Side-chain edits in an antibody Fv against cytochrome c oxidase assembly factor 5

The target was cytochrome c oxidase assembly factor 5 from Zoopagomycota, possibly a single domain of the protein.

Target sequence: MPSCDGIRDEYIECLLRSECVFIKRHSVEECVKNKDLATLIPERCHMLRQSLFECKRGLLDMRKRMRGHVDDSSKWSEE

Starting Fv: VH: QITLKESGPTLVKPTQTLTLTCTVSGFSLTFDYVHWIRQPPGKALEWLGVILPDGNPYYNAAFMSRLTITKDNSKNQVVLTMNNMDPVDTATYYCARSSLTLLALDYWGQGTLVTVSS VL: DIQMTQSPSSLSASVGDRVTITCKASQDISNKVAWYQQKPGKAPKLLIYDASKRYTGVPDRFSGSGYGTDFTFTISSLQPEDIATYFCQQDYTGNLTFGQGTKLEIK

Predicted starting complex, target first:
């Protein structure tokens, strides 16, 4: 079952606990989009952001991923 | 304040190419997603495609052969091109935003009616 | 593509009534449903996402529920300004599809 909810929730939690948001009281949006404030965000949050982006990209081609294993039943061995 | 606004021709002849521009404000095209959706008069909404923050477009398979979506991040513009227009393509065309953390379309442009007629 | 089938197609109710609209997906889509309100000549407005979460600024009388294939949208006490067409949308896949809409009228 494709879902990005776990990654999304973890990413949001990571941002909310960051120095930028929790200590300095900046908004999540400011912290993400302002390059000077982004240094106050743990590297884990940046990694989660990238994971979430890749997860959402996968949703756009859900059938292609399934087709890679499903569309070719006699050809399931190909991809 | 987040806004999107569609602009372009409102009348197109059959077989011609439609080009619409969505001008955005209040958010960055390098962070958020912009979708194109249309609504034929009195009918359901149809999703046409999306352009991602990294510039990769994805299209509805039903329209893929006729669609191109591009953007210019510095101009805050997303451009829809649809080839070989037909009277059945008469609709109100919208651009709309989604974000990394929300897939739903939370901000919409006002829409532009495109009529395809001889 | 995932088909979203709404019922009823139109509905007439009185101010203060509880209104319920359903949406059925052609396959399991988890909780990946959004609900929109569209008034004539206007762009849709997001009301509910992830089946049950109210979007910012949406009044408490609007709610949603469901998981899998069967989803429900409810207006707990209909107000005059709620006259609109309501429709569901799946975002389980990136290829978004919309229900055909339910036109809500007030008696």

Binder residues are marked HC (heavy chain) or LC (light chain), unmarked residues belong to the target, and numbering is sequential along each chain. Nothing was measured in a laboratory: every structure and outcome was a computed prediction.

The site was largely helical, mixing hydrophobic side chains (Y11, I12, V32, L52, F53, L60) with charged ones. The HC loops initially covered the hydrophobic residues, while salt bridges joined HC D32 to K33, LC K32 to D5 and LC D50 to R8.

1. HC L100T replaced a CDR-H3 leucine that lay against R49, L52 and F53 and hydrogen-bonded through its backbone to K56. So edited, the Fv was predicted to bind far less strongly, and the starting design remained the current lead. The candidate could not be placed reliably on the target. Threonine was probably too short and polar for this patch.

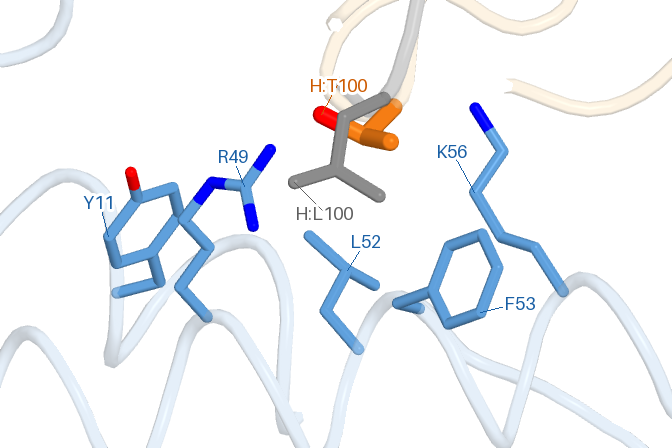
HC L100T is overlaid on the earlier pose, with the old side chain gray, the new one orange and target Y11, R49, L52, F53 and K56 blue. Here and below, any dashes link polar atoms that lie close in one sampled model; the text goes by what most predictions agree on, which may be fewer bonds.

2. HC T101V/LC N95G changed a threonine resting on R8, Y11 and I12 and an asparagine that grazed L60. The prediction classed the pair as affinity-enhancing, and it became the current lead. Both positions kept their partners, while HC Y33 reached K56 and LC Y92 hydrogen-bonded to the P2 backbone. Valine may have suited its nonpolar neighbors, but neither edit could be credited alone.

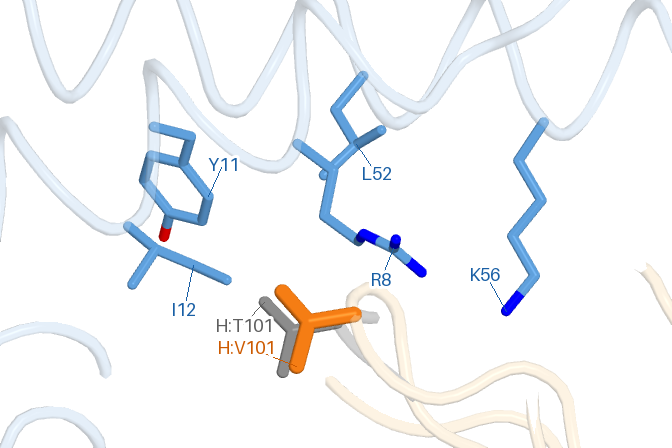
HC T101V is shown with target R8, Y11 and I12.

3. HC L100F put an aromatic ring where leucine met R49, L52 and F53. Modelled association was strongly disfavored relative to the current lead, and the edit was dropped. No dependable pose emerged. Since phenylalanine is also hydrophobic, size and shape apparently mattered here too.

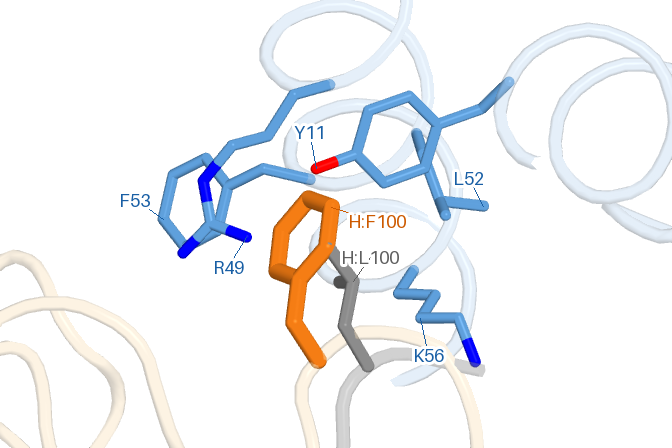
HC L100F is shown with target R49, L52 and F53.

4. LC Q27Y altered a CDR-L1 glutamine at the fringe of M1 and R63. With this edit, the Fv was expected to bind about as strongly, and the current lead stood. Tyrosine settled against M1, but contact with a probably mobile chain end seemed to add little.

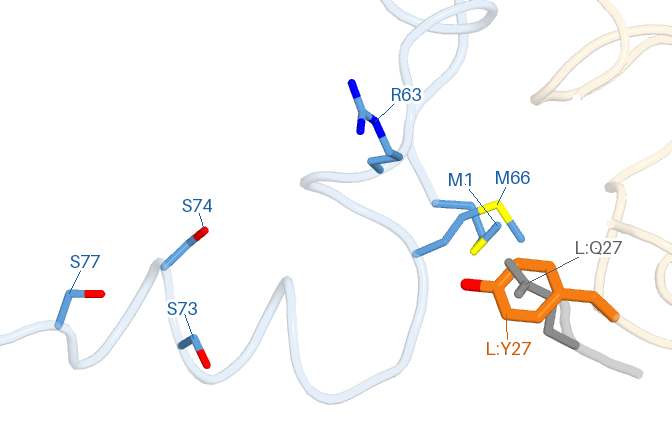
LC Q27Y is shown with target M1, R63 and M66.

5. LC G94Y replaced a CDR-L3 glycine that shared a backbone-to-backbone hydrogen bond with L59. The candidate's computed classification was affinity-reducing, and it was set aside. Tyrosine contacted K56 and L60, but the hydrogen bond disappeared, as did the contacts of HC Y33 with K56, HC Y58 with D61 and LC T93 with M62. Added bulk may have prevented the loop's close approach.

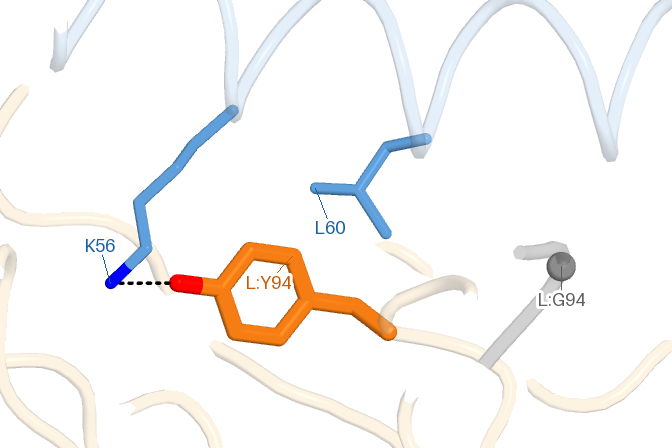
LC G94Y is shown with target K56 and L60, the earlier binder overlaid on the new pose.

6. LC G95L added a side chain to the neighboring glycine, which only brushed L60. Predicted association was favored over the current lead, which this candidate replaced. Leucine lay against L60, R63 and K64 in a shifted pose. HC R97 gained a salt bridge with E29, HC F31 a backbone hydrogen bond to R49 and HC L103 contact with R8, although other HC contacts with R8, K33 and K56 lapsed. Burial of L60 and the nonpolar stems of the basic residues was a plausible cause.

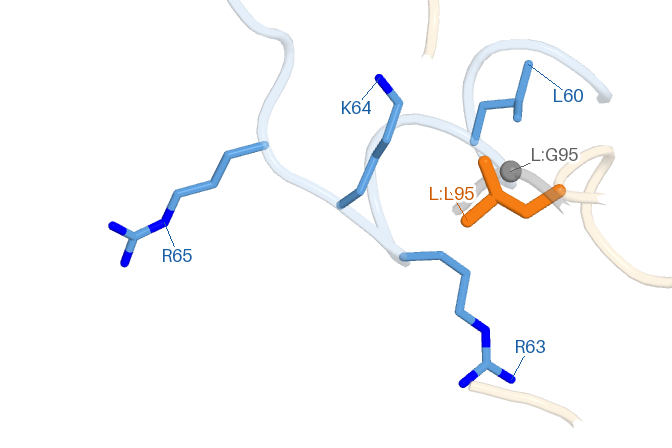
LC G95L is shown with target L60, R63 and K64.

7. HC L100Q introduced an amide where leucine touched R49, L52 and F53. The edited Fv was predicted to bind less strongly, so leucine stayed. Glutamine kept L52 and F53 and hydrogen-bonded to the F53 backbone, but both it and HC F31 lost R49, and LC T93 lost L59. The new bond apparently did not repay the loss of leucine's hydrophobic fit.

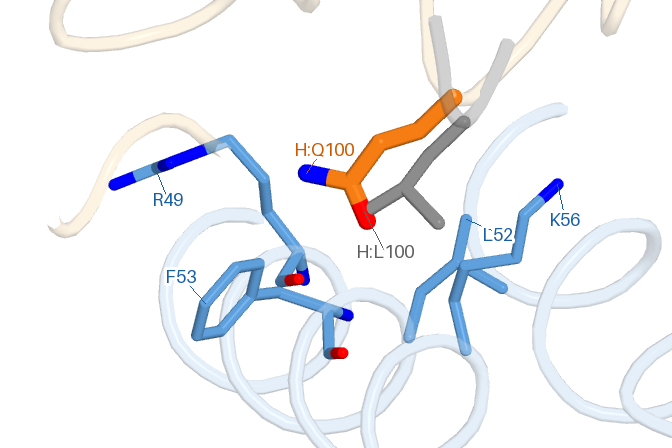
HC L100Q is shown with target R49, L52, F53 and K56.

8. HC D54S/LC L95N removed an aspartate that touched F53 and paired with R57, along with the leucine on L60, R63 and K64. The pair was computed to be affinity-reducing and was not kept. In a different pose, serine merely skimmed E19 and asparagine found no lasting partner. The lost salt bridge, the lost packing or both could have been responsible.

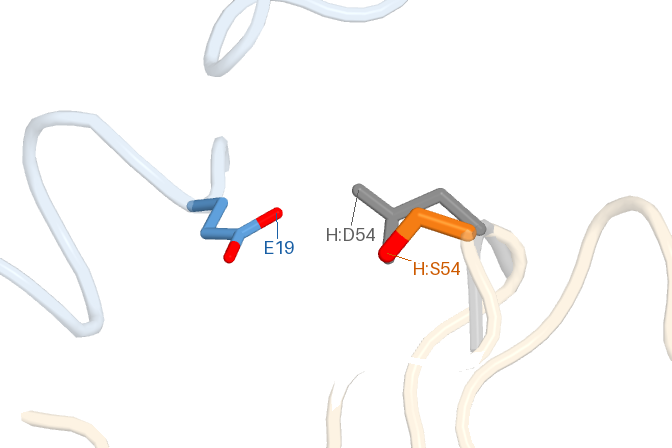
HC D54S is shown with target E19, the earlier binder overlaid on the new pose.

9. HC S99I enlarged a CDR-H3 serine that had no consistent contact with the target. Modelled association was favored, and the candidate became the current lead. Isoleucine only grazed K33 and K56, so its own contacts did not explain the gain. It may have acted indirectly: HC F31 and HC D32 regained their packing and salt bridge with K33. However, K33 also neared the like-charged HC R97 and lost a hydrogen bond to HC G26, and some packing on R8 and L59 lapsed.

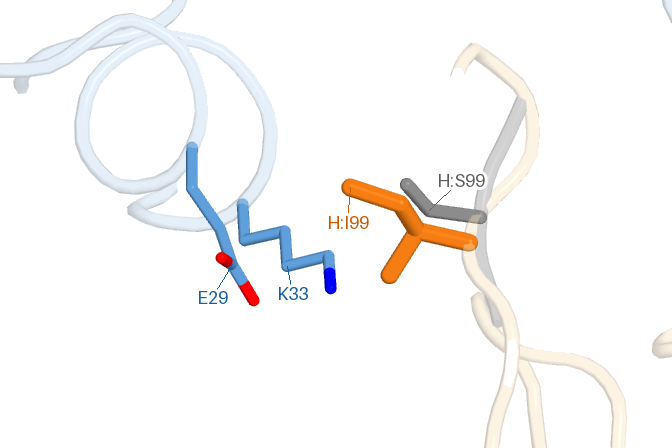
HC S99I is shown with target E29 and K33.

10. HC Y58D replaced a CDR-H2 tyrosine that rested on L60, D61 and M66 and hydrogen-bonded to D61. With this edit, the Fv was expected to bind far less strongly, and tyrosine was retained. Aspartate formed a salt bridge with K64 instead, while HC M64 lost R67 and HC V101 exchanged its backbone hydrogen bond to R8 for packing. The ion pair was probably a poor substitute for the ring and its hydroxyl.

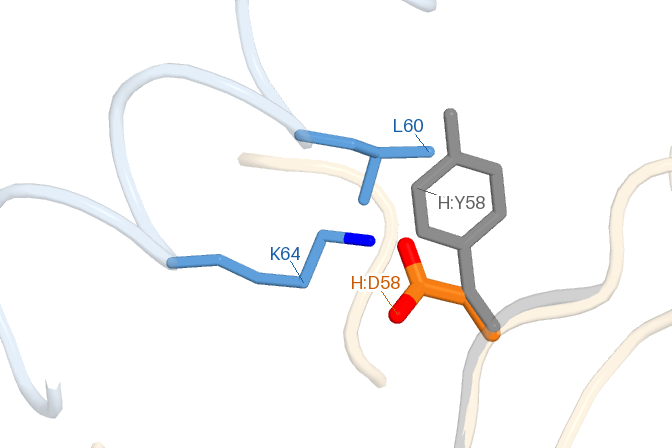
HC Y58D is shown with target L60 and K64, the earlier binder overlaid on the new pose.

11. HC P57E changed a proline that scarcely reached R67. Its predicted classification was affinity-neutral, and it was not adopted. Glutamate made glancing contacts with R65, M66, R67 and H69, and HC M64 lost R67. With no salt bridge formed, mere proximity to arginines seemed insufficient.

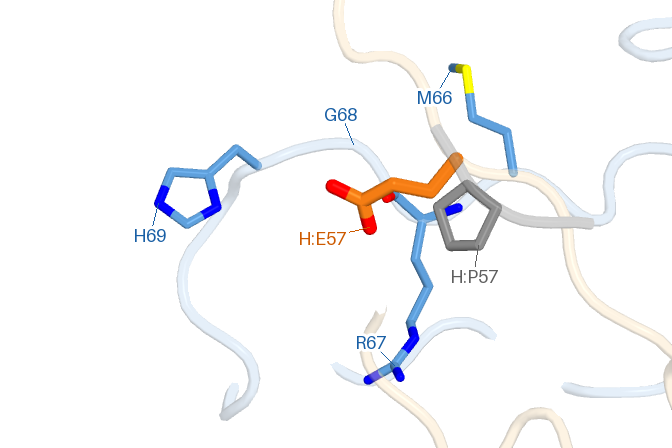
HC P57E is shown with target M66, R67 and H69.

12. HC L103Y replaced a CDR-H3 leucine in marginal contact with R8 and K56. Computed association was favored over the current lead, and the edit was carried forward. Tyrosine packed against both residues, probably because its longer, flat side chain could reach and lie along theirs.

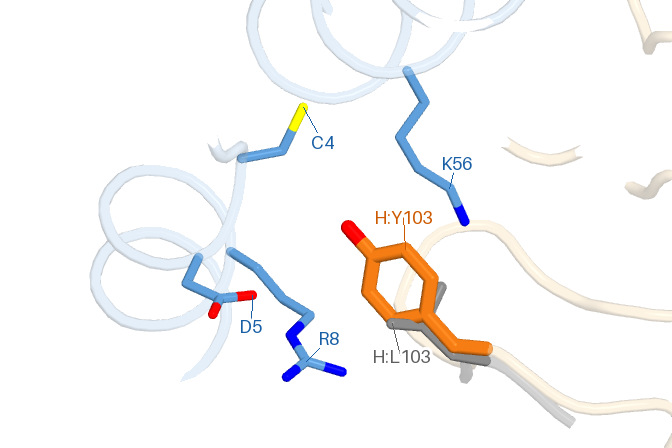
HC L103Y is shown with target C4, D5, R8 and K56.

13. LC G94V put a branched side chain on a glycine that by then only skimmed L60. This Fv was predicted to bind far less strongly and was discarded. Valine met L59 and L60, but the pose moved, separating HC Y103 from R8 and LC L95 from L60. As with tyrosine, local packing seemed to come at the expense of contacts elsewhere.

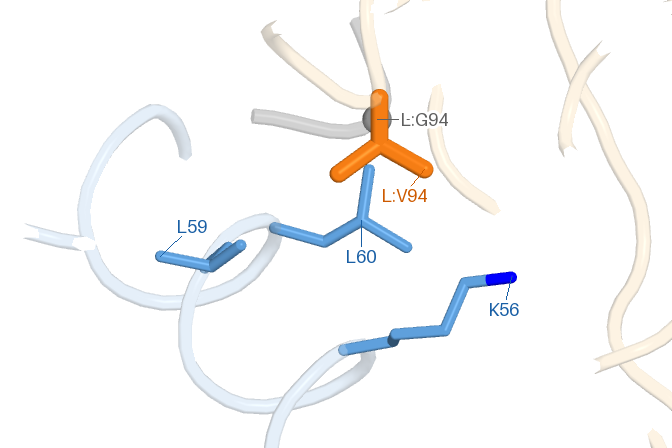
LC G94V is shown with target K56, L59 and L60.

14. HC V101T/LC T93D changed a valine that touched Y11 and I12 and hydrogen-bonded through its backbone to R8, plus a threonine resting on R63. The prediction classed the pair as affinity-neutral, leaving the current lead in place. HC T101 preserved valine's contacts, and LC D93 added a salt bridge with R63. HC N56 and HC Y58 reached M66 and HC Y59 bonded to the R65 backbone, but LC L95 lost L60. The edits may each have mattered little, or may have offset one another.

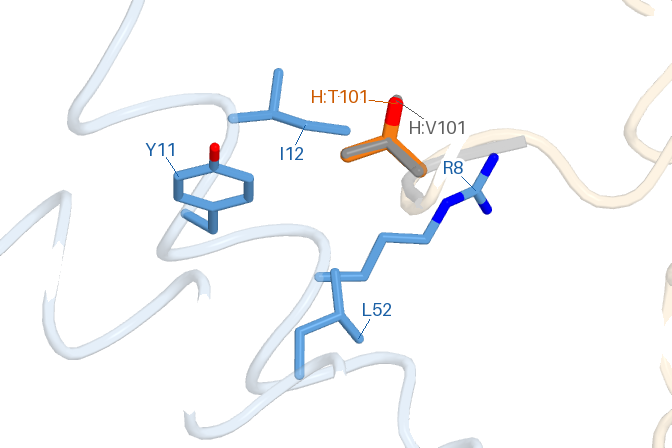
HC V101T is shown with target R8, Y11 and I12.

15. HC F31L trimmed a CDR-H1 phenylalanine lying on V32 and K33. Predicted association was on par with the current lead, which was retained. Leucine kept both contacts and made a backbone hydrogen bond to R49, while K33 traded its salt bridge with HC D32 for a bond to the HC G26 backbone. An aromatic ring appeared unnecessary here.

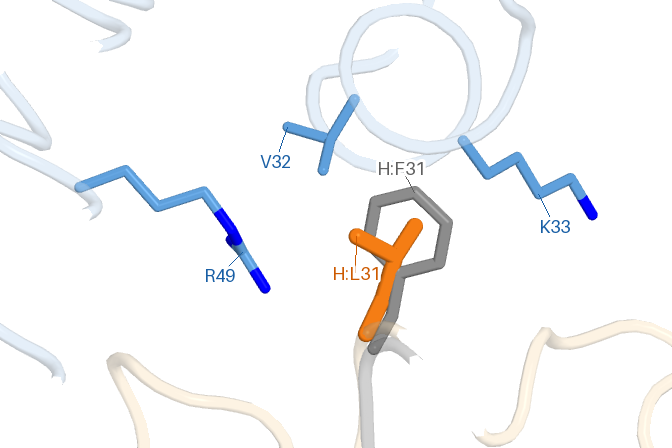
HC F31L is shown with target V32, K33 and R49.

16. LC T93Y enlarged the threonine that contacted R63. So edited, the Fv was expected to bind about as strongly, and the edit was not kept. Tyrosine spread across L59, M62 and R63, and the contacts did not explain why this brought no advantage.

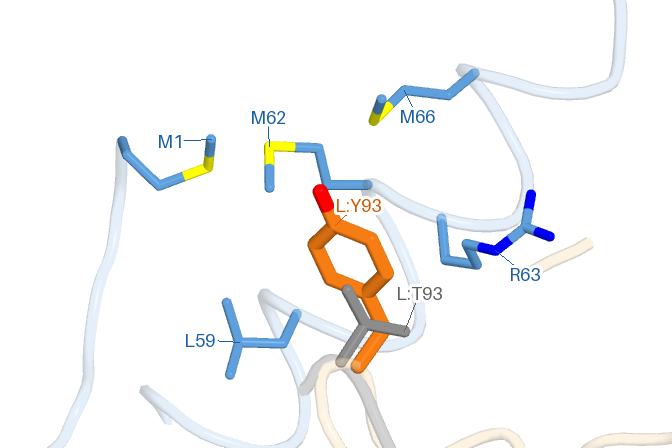
LC T93Y is shown with target L59, M62 and R63.

The best design overall was candidate 12, which differed from the start by HC S99I/T101V/L103Y and LC N95L and was predicted to bind far more strongly than the starting Fv.

Final Fv: VH: QITLKESGPTLVKPTQTLTLTCTVSGFSLTFDYVHWIRQPPGKALEWLGVILPDGNPYYNAAFMSRLTITKDNSKNQVVLTMNNMDPVDTATYYCARSILVLYALDYWGQGTLVTVSS VL: DIQMTQSPSSLSASVGDRVTITCKASQDISNKVAWYQQKPGKAPKLLIYDASKRYTGVPDRFSGSGYGTDFTFTISSLQPEDIATYFCQQDYTGLLTFGQGTKLEIK

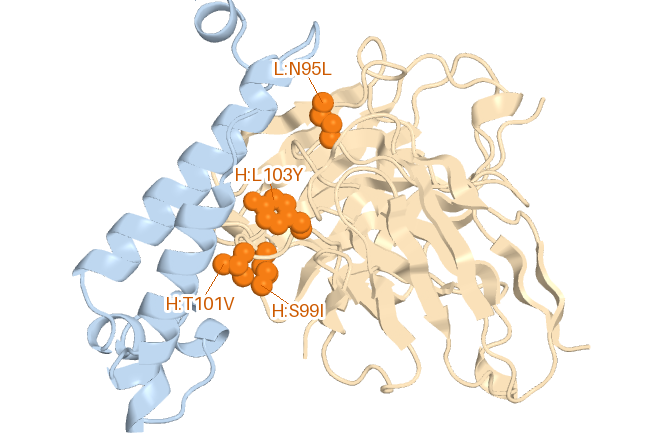
The final complex is shown with the target pale blue, the binder pale orange and the side chains that differ from the start as orange spheres.

In the confidently modelled final interface, CDR-H3 lay against the helices while CDR-H2 and CDR-L3 converged on L60. The predictions favored leucine at HC 100 against R49, L52 and F53, tyrosine at HC 58 against L60 and D61, tyrosine at HC 103 against R8 and K56, and leucine at LC 95 against L60 and R63. They also preferred isoleucine to serine at HC 99. HC V101 covered Y11 and I12, and salt bridges to D5, R8, E29, K33, R57 and R65 surrounded the packing, although none of these features was tested alone.

HC 31, HC 57, LC 27 and LC 93 tolerated the edits tried without benefiting. The predictions disfavored polar or aromatic replacements at HC 100, aspartate at HC 58 and bulk in place of LC G94. Overall, they favored well-fitted nonpolar and aromatic packing over new contacts that displaced existing ones.